User: What should a binder put against a phenylalanine that lies exposed on a target's helix, ringed by other greasy residues? The target is DNA repair protein RecO from Candidatus Babeliales, and the binder is a 64-residue minibinder.
Target sequence: MEHFLISHAIVLKNWFPKKNKVTILHEQFGKINLFITEKHEASKLCNGSLIFCDIKKKESSYQCDFLDVYFIPFNPDTYDLYFVHDILKICLNFAPWQIMMQDIFTLILEIYQNLESVTSEQKKIHLLKLFLYLGIFPEDRLLYQIVVQGYRVDIDNIDQILYKALHYCWSSDQI
Starting binder: DDAFRRRRRFRAAVAALLAPARADDDDDDDDDDDFEALVDAQIRFLGSRLERYMGPDDVARLRQ

In silico complex, binder last:
Amino acid sequence: MEHFLISHAIVLKNWFPKKNKVTILHEQFGKINLFITEKHEASKLCNGSLIFCDIKKKESSYQCDFLDVYFIPFNPDTYDLYFVHDILKICLNFAPWQIMMQDIFTLILEIYQNLESVTSEQKKIHLLKLFLYLGIFPEDRLLYQIVVQGYRVDIDNIDQILYKALHYCWSSDQI
Amino acid sequence: DDAFRRRRRFRAAVAALLAPARADDDDDDDDDDDFEALVDAQIRFLGSRLERYMGPDDVARLRQ
Repeated sequence: MEHFLISHAIVLKNWFPKKNKVTILHEQFGKINLFITEKHEASKLCNGSLIFCDIKKKESSYQCDFLDVYFIPFNPDTYDLYFVHDILKICLNFAPWQIMMQDIFTLILEIYQNLESVTSEQKKIHLLKLFLYLGIFPEDRLLYQIVVQGYRVDIDNIDQILYKALHYCWSSDQI
Repeated sequence: DDAFRRRRRFRAAVAALLAPARADDDDDDDDDDDFEALVDAQIRFLGSRLERYMGPDDVARLRQ
């Protein structure tokens, strides 16, 4: 099957059993809450899972007609679980509801394809891309060139851009 | 001055992304008091994750 991910989603958080909902980043519908009535089906959805789902929008909810799990990004022996968790948590907190975020969806798929080989530099670039796509990072021409044009810069330039983002977090924090 | 305005814009952008969560969460009647605390907590979360991926020498240099 070679069709890209038109009906695919990434599980951001499964709230079962505390709540009967699963928050997903759907490729077409964006961040939504899924209602899954079958406990057996809900228990299959690990956070970070790449799933195929056929959903219907009802008046106030989304219901799943069909569900299949394609990939689970957590292998404790080989994968960087903290990095994947950080990406998912940022998306859970900051991705807008019900707005298609194709750039973010594609970014997560790129991360999943290279989990075993991801470098520290690549993690920094992935985080900067995520900030850019969310629209929360201050305007920076060099960041745009790095993220959009994929350009070669040395690690010092990447660190300087990451520092700008970190400095805004420190300066905006109200302890 | 320009730094202060950029900082305020950054905080406003974070707050705007979080505001729809207030509308979807009916369980918390204290939303107005908790929303500013939520924004602060999320900015701290972002900062802590950025620190995780920087080297300790770079973080120490940046705090000067």

Advisor: Start with what it has. The phenylalanine is the target's Phe94, and the binder covers it with Leu17 and Leu18 from helix 1 and Gln42 and Leu46 from helix 2. Gln42 also hydrogen-bonds to the target's Asn93. Further along helix 2, Leu50 rests on Phe131, Ala165 and Leu166 of the target, while Arg49, Arg52 and Tyr53 gather around its Asp86. Helix 3 leans on the target's Tyr163 and Trp170. These structures, and every outcome below, are computed, so experiments might disagree.

User: Weaker or stronger: the binder with leucine 17 to phenylalanine and leucine 50 to alanine?

Advisor: Weaker, by prediction, so the starting design remains the best design so far. Leu17 touches the target's Phe94 and Ile136, and Leu50 fills the greasy patch around Phe131. With both mutations the model no longer places the binder reliably, so no new contacts can be read. Alanine probably leaves that patch underfilled, but the two mutations aren't separated.

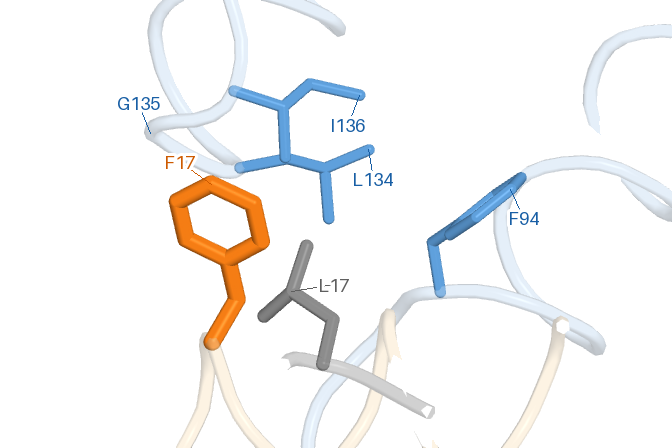
Leucine 17 to phenylalanine near the target's Phe94 and Ile136, with the old side chain gray, the new one orange and the target's residues blue. The close-ups each come from a single predicted structure, whose polar contacts are dashed; the description keeps to bonds found in a majority of the models.

User: Does changing proline 20 to aspartate, at the end of helix 1, and arginine 49 to isoleucine make the association less stable?

Advisor: No, it is predicted to become more stable, and both mutations are carried forward. Arg49 had a salt bridge with the target's Asp86. Ile49 gives that up, still touches Asp86 and adds Leu127, a nonpolar neighbor that likely suits it. Residue 20 only grazes the target's Trp97 either way, though next door Ala21 gains a backbone hydrogen bond to Trp97. The credit can't be divided.

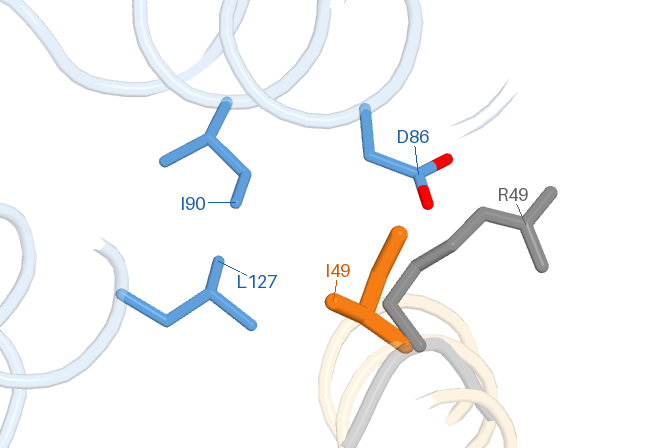
Arginine 49 to isoleucine beside the target's Asp86, Ile90 and Leu127.

User: Are arginine 6 to alanine, leucine 17 to valine, leucine 62 to alanine and arginine 63 to lysine, taken together, neutral as far as binding goes?

Advisor: No, they're predicted to be beneficial, and all four are kept. On helix 3, Leu62 touched the target's Asp159 and Tyr163. Ala62 meets Tyr163, Leu166 and His167, and its backbone hydrogen-bonds to His167; perhaps the smaller side chain allows a closer fit. Lys63 stays on Trp170 but leaves Tyr163, which Arg61 now covers. On helix 1, Ala6 keeps Tyr168, and Val17 trades Ile136 for Phe94. Which of the four matters most is unknown.

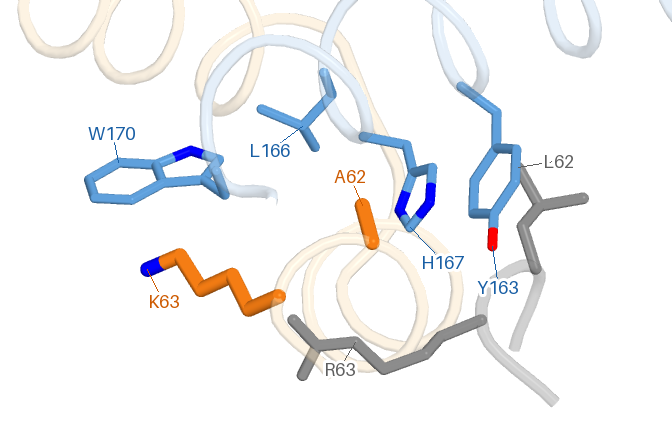
Leucine 62 to alanine and arginine 63 to lysine near the target's Tyr163, Leu166, His167 and Trp170, with the old binder laid onto the new pose.

User: Does arginine 7 to glutamine with tyrosine 53 to phenylalanine make this a weaker binder of the target?

Advisor: Yes, weaker, the models predict, and neither mutation is kept. Tyr53, at the end of helix 2, touches the target's Phe83, Lys123 and Leu127 and hydrogen-bonds to Asp86. Phe53 keeps the greasy contacts but has no hydroxyl, so the bond to Asp86 goes, a likely part of the loss. Gln7 still touches Tyr168 and gains a hydrogen bond to Ser171, so the result isn't pinned on either mutation.

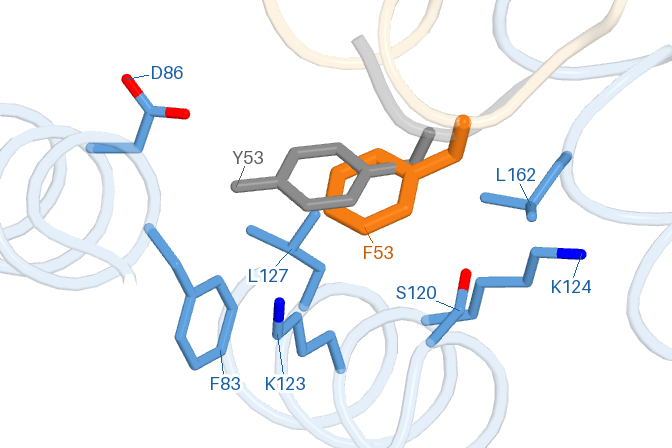
Tyrosine 53 to phenylalanine among the target's Phe83, Asp86, Lys123 and Leu127.

User: If arginine 9 to glutamate, aspartate 24 to asparagine, aspartate 34 to serine and arginine 61 to lysine were the only differences from the best design so far, would binding remain the same?

Advisor: Yes, about the same by prediction, and the best design so far stands. Arg9 loses a salt bridge with the target's Glu139 when it becomes glutamate, as expected when like charges meet. Asn24 still touches Trp97, Lys61 still touches Tyr163, and residue 34 has no steady contact before or after. A new salt bridge from Asp27 to the target's Lys19 may offset the lost one.

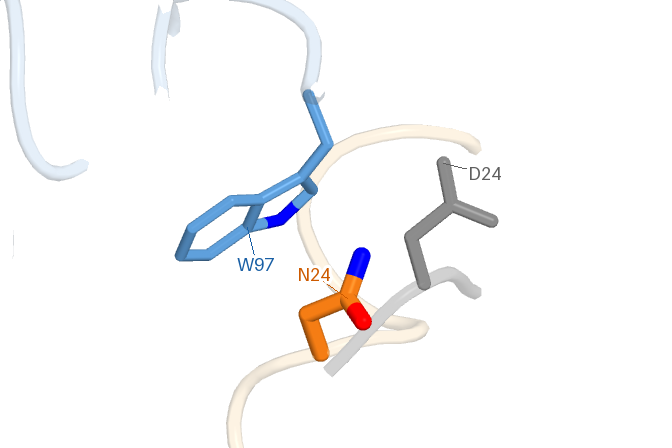
Aspartate 24 to asparagine next to the target's Trp97, with the old binder laid onto the new pose.

User: Does the variant with aspartate 27 to asparagine, glutamine 42 to leucine, leucine 50 to tyrosine and lysine 63 to methionine lose affinity for the target?

Advisor: Yes, and the predicted loss is large; the set is dropped. Asn27 has no charge to pair with the target's Lys21, as Asp27 did. Leu42 still covers Asn93 and Phe94 but can't hydrogen-bond to Asn93. Tyr50 leaves Phe131 and Ala165 for Tyr163 and Trp170, and Met63 swaps Trp170 for Tyr163. Losing polar partners probably hurts, but four mutations came together.

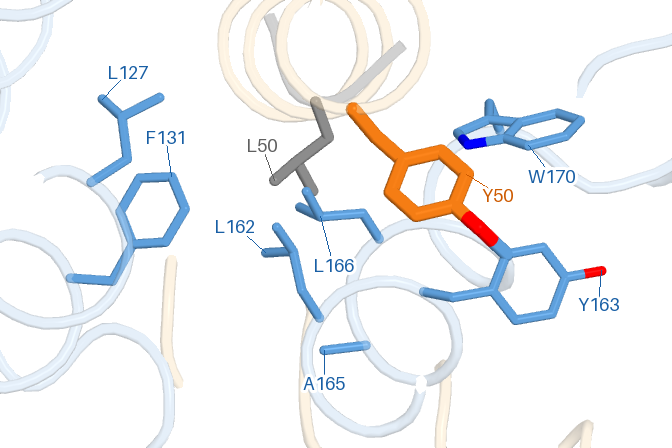
Leucine 50 to tyrosine near the target's Phe131, Ala165, Leu166 and Trp170.

User: Weaker or stronger: the binder with phenylalanine 4 to leucine, isoleucine 49 to valine and glutamate 51 to asparagine?

Advisor: Neither, by prediction, so nothing changes in the best design so far. Residue 4 has no steady contact in either form. Val49 still touches the target's Asp86 and picks up Leu127 in place of Ile90, much as a similar nonpolar side chain might. Asn51 is the surprise: Glu51's hydrogen bond to Trp170 disappears with no predicted penalty, and the contacts don't clearly say why.

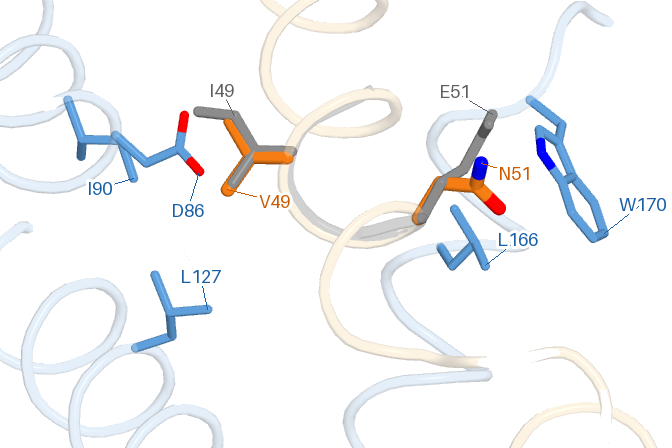
Isoleucine 49 to valine and glutamate 51 to asparagine, near the target's Asp86, Leu127, Leu166 and Trp170.

User: Does arginine 44 to phenylalanine with leucine 46 to tyrosine, both on helix 2, make the association less stable?

Advisor: Yes, less stable by prediction, and both are left out. Phe44 finds the target's Trp170, where Arg44 had no steady contact. Tyr46 gains Cys169 and a hydrogen bond to the backbone of Ile136, but loses Phe94, which Leu46 had covered. A larger, more polar side chain may suit this greasy spot less well, though the pair isn't separated.

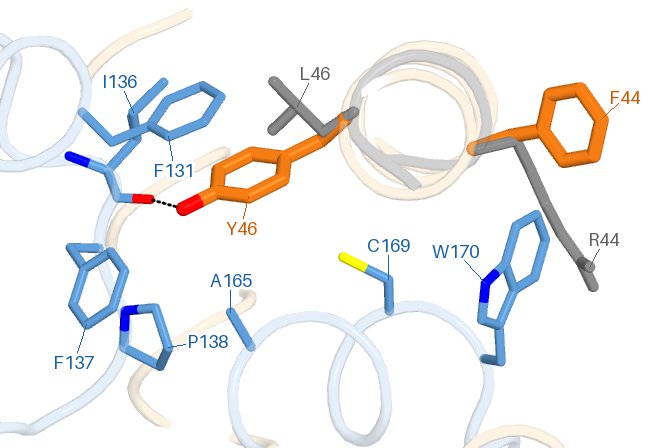
Arginine 44 to phenylalanine and leucine 46 to tyrosine around the target's Phe131, Ile136, Cys169 and Trp170.

User: Is aspartate 24 to isoleucine, in the loop after helix 1, with isoleucine 49 to valine a neutral change as far as binding goes?

Advisor: Yes, neutral by prediction, and the best design so far is unchanged. Ile24 loses Asp24's contact with the target's Trp97, while Val49 again exchanges Ile90 for Leu127 and keeps Asp86. Asp27 also gains a salt bridge with Lys19, whose opposite charge may help make up for the loss at Trp97.

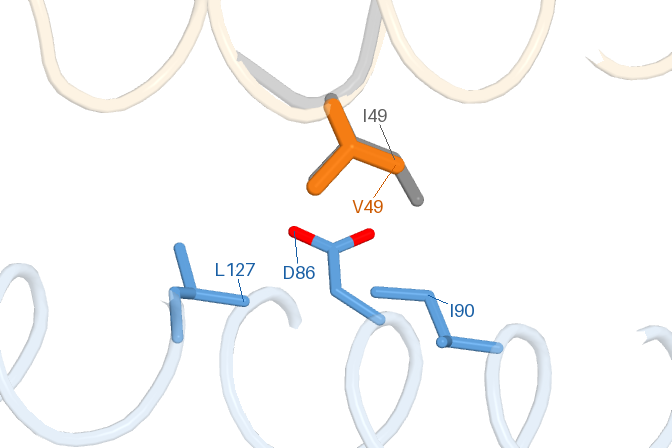
Isoleucine 49 to valine beside the target's Asp86, Ile90 and Leu127.

User: Does phenylalanine 4 to leucine with aspartate 24 to arginine make this binder a weaker binder of the target?

Advisor: No, binding is predicted to be about unchanged, and neither mutation is adopted. Arg24 keeps the contact with the target's Trp97 and adds a hydrogen bond to Gln98, while Leu4 just grazes Ile175. The extra bond brings no predicted gain, perhaps because a polar contact at the edge is worth little once water is displaced.

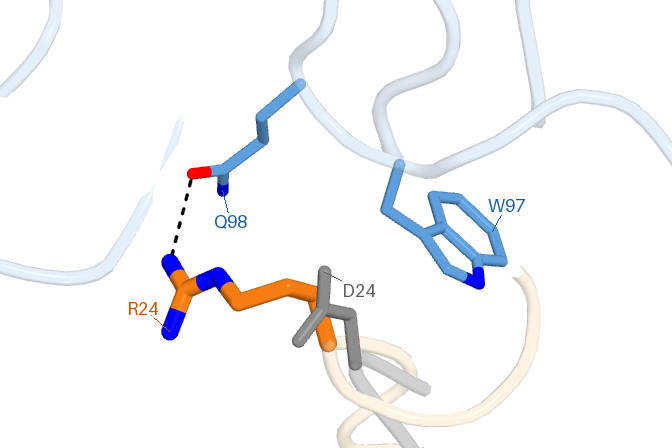
Aspartate 24 to arginine near the target's Trp97 and Gln98.

User: If arginine 11 to glutamate and leucine 50 to glutamine were the only differences from the best design so far, would binding remain the same?

Advisor: No, it would be expected to decrease, so both are dropped. Residue 11 has no steady contact in either form. Gln50 loses the target's Phe131, Ala165 and Leu166, taking Tyr163 and a hydrogen bond to His167 instead. A polar side chain is probably a poor match for that greasy patch. The whole binder also shifts, and Phe10 leaves Phe137 and Tyr168.

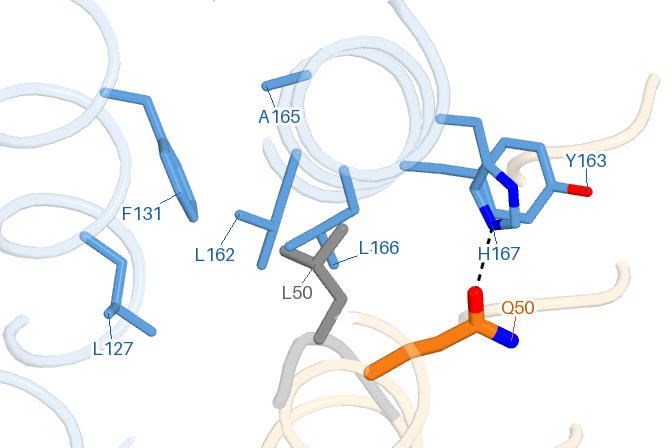
Leucine 50 to glutamine near the target's Phe131, Tyr163, Leu166 and His167.

User: Does the variant with alanine 6 to arginine, valine 17 to leucine, isoleucine 49 to arginine and alanine 62 to leucine lose affinity for the target?

Advisor: Yes, affinity is predicted to be lost, and the four are not kept. Arg49 regains its salt bridge with the target's Asp86 but loses Ile90. Leu62 gives up Leu166, His167 and the backbone hydrogen bond, perhaps because it is bulkier than alanine. Leu17 stays on Phe94, and Arg6 leaves Tyr168 for Glu139. The restored salt bridge doesn't rescue the set, but no single culprit is shown.

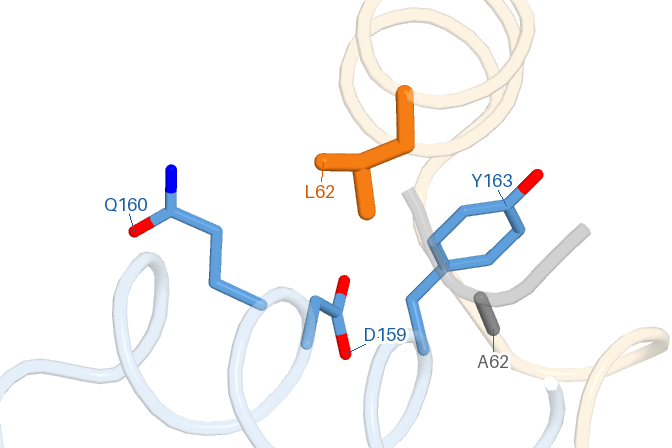
Alanine 62 to leucine near the target's Asp159, Gln160 and Tyr163, with the old binder laid onto the new pose.

User: Weaker or stronger: the binder with valine 14 to asparagine, aspartate 58 to asparagine, arginine 61 to lysine and alanine 62 to glycine?

Advisor: Far weaker, by prediction, and the best design so far stays in place. The model can't settle on where this variant sits, so its contacts are unknown. Beforehand, Ala62 touched the target's Tyr163, Leu166 and His167, Arg61 touched Tyr163, and Val14 and Asp58 made only light contact. Asparagine 14 and glycine 62 both remove nonpolar surface, which may contribute.

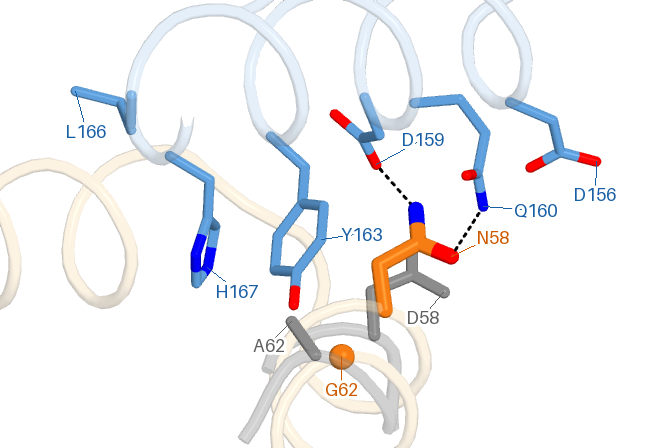
Aspartate 58 to asparagine and alanine 62 to glycine near the target's Asp159, Tyr163, Leu166 and His167.

User: Does phenylalanine 4 to leucine, phenylalanine 10 to histidine and alanine 13 to arginine, all on helix 1, make the association less stable?

Advisor: No, more stable by prediction, and all three are carried forward. Phe10 lay on the target's Ile136, Phe137, Tyr168 and Cys169. His10 keeps Phe137 and Cys169, adds Pro138 and Trp170, and hydrogen-bonds to Trp170. Arg13 replaces Ala13's contact with Pro138 by hydrogen bonds to the backbone of Gly135 and Phe137. These new polar bonds likely help, though histidine and arginine aren't tested apart. Leu4 has no steady contact.

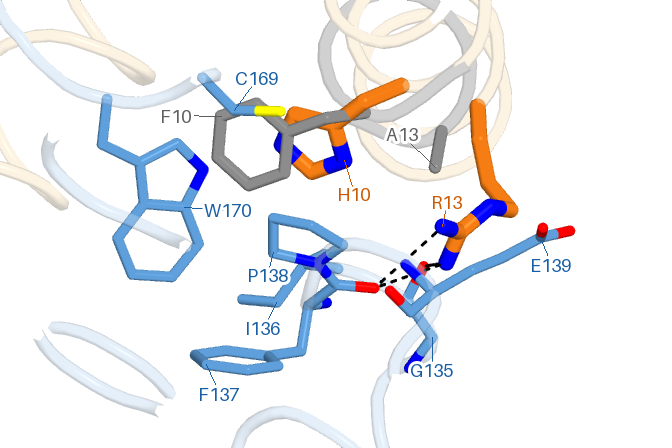
Phenylalanine 10 to histidine and alanine 13 to arginine near the target's Gly135, Phe137, Pro138 and Trp170.

User: Are arginine 9 to glutamate, aspartate 25 to glycine and arginine 61 to leucine together a neutral change as far as binding goes?

Advisor: No, strongly detrimental by prediction, so they go no further. Gly25, with no side chain, only grazes the target's Trp97, which Asp25 had covered. Leu61 keeps Tyr163, and Glu9 makes no steady contact. Elsewhere, His10 loses Trp170 and bonds to the backbone of Ile136 instead. The lost contacts with two tryptophans may matter, but they hardly explain so large a drop.

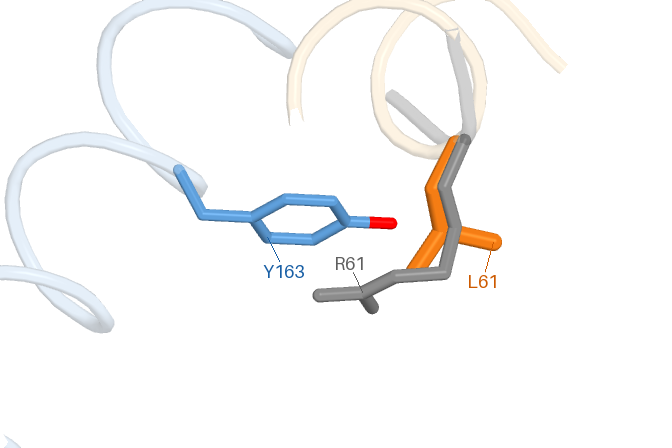
Arginine 61 to leucine beside the target's Tyr163.

User: Does aspartate 1 to serine with methionine 54 to leucine and arginine 61 to leucine make this binder a weaker binder of the target?

Advisor: Yes, weaker by prediction, and the best design so far holds. Leu54 keeps the target's Leu162 and Leu166 but swaps Tyr163 for Asp159, a charged residue that probably suits a greasy side chain less. Leu61 still touches Tyr163, and residue 1 touches nothing steadily. His10 again loses its hydrogen bond to Trp170. The mutations aren't separated.

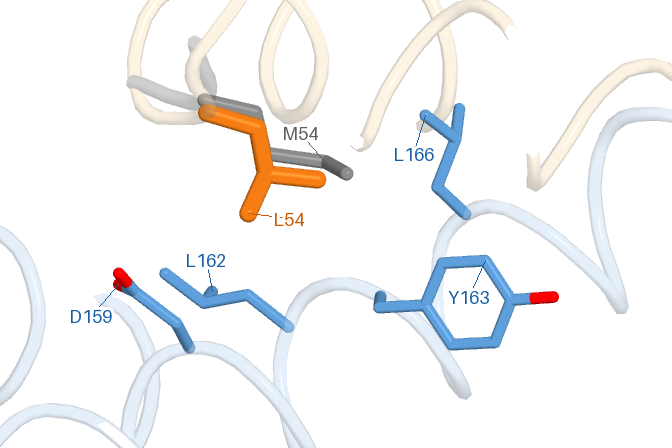
Methionine 54 to leucine near the target's Asp159, Leu162, Tyr163 and Leu166.

User: If aspartate 1 to serine and glutamine 42 to arginine were the only differences from the best design so far, would binding remain the same?

Advisor: No, it is predicted to decrease, and neither is kept. Arg42 retains Gln42's hydrogen bond to the target's Asn93 and its contact with Phe94, and Ser1 has no steady contact, so the mutated positions don't explain the drop. Farther off, His10 loses Cys169 and its hydrogen bond to Trp170, and that lost polar bond may be part of it.

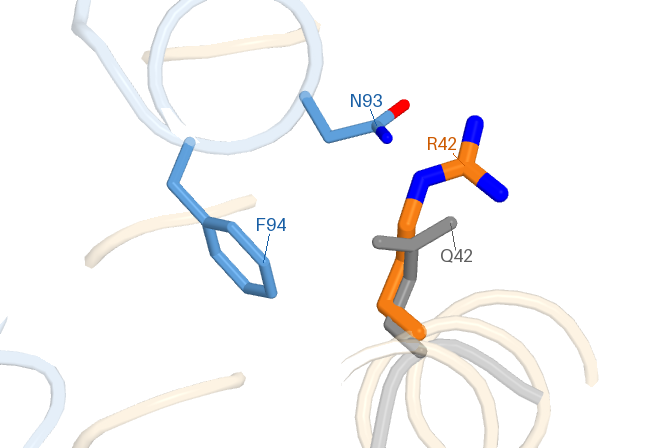
Glutamine 42 to arginine near the target's Asn93 and Phe94.

User: So which design is the overall best?

Advisor: The one with leucine 4, histidine 10 and arginine 13, built on the six mutations kept earlier: alanine 6, valine 17, aspartate 20, isoleucine 49, alanine 62 and lysine 63. It is predicted to be far better than the starting design.
Final binder: DDALRARRRHRARVAAVLADARADDDDDDDDDDDFEALVDAQIRFLGSILERYMGPDDVARAKQ

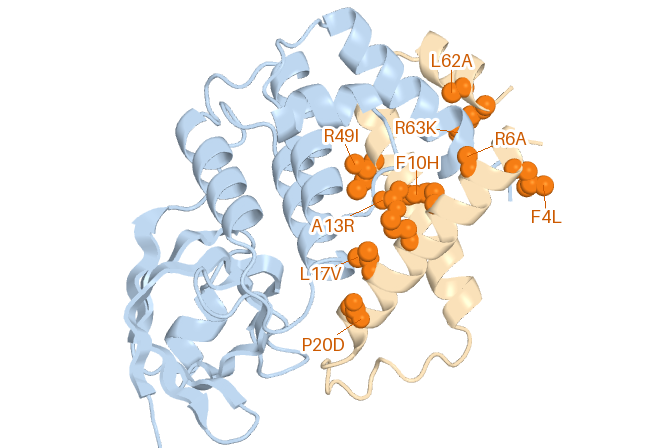
The whole final complex, with the target pale blue, the binder pale orange and the side chains that differ from the start shown as orange spheres.

User: What does this target want from a binder?

Advisor: The predictions favor a greasy core with polar bonds around it. For the core, keep leucine at 46 and 50, against the target's Phe94, Phe131, Leu166 and Trp170. Alanine, tyrosine and glutamine at 50 all appear in weaker variants, though always with other mutations. At 49, isoleucine or valine serves equally well, and arginine's salt bridge with Asp86 seems no substitute. Position 62 favors small alanine over leucine or glycine, again judged only from grouped mutations.

Around the core, keep Tyr53 for its hydrogen bond to Asp86 and Gln42 for Asn93. Histidine 10 and arginine 13 look valuable as a pair, reaching Trp170 and the backbone of Gly135 and Phe137. Near the target's Lys19 and Lys21, acidic residues such as Asp27 and Asp29 suit the charge. Position 24 is forgiving: asparagine, isoleucine and arginine all leave predicted binding about the same.

What to avoid is shrinking or polarizing the core, or counting on one added hydrogen bond to pay for lost greasy contact.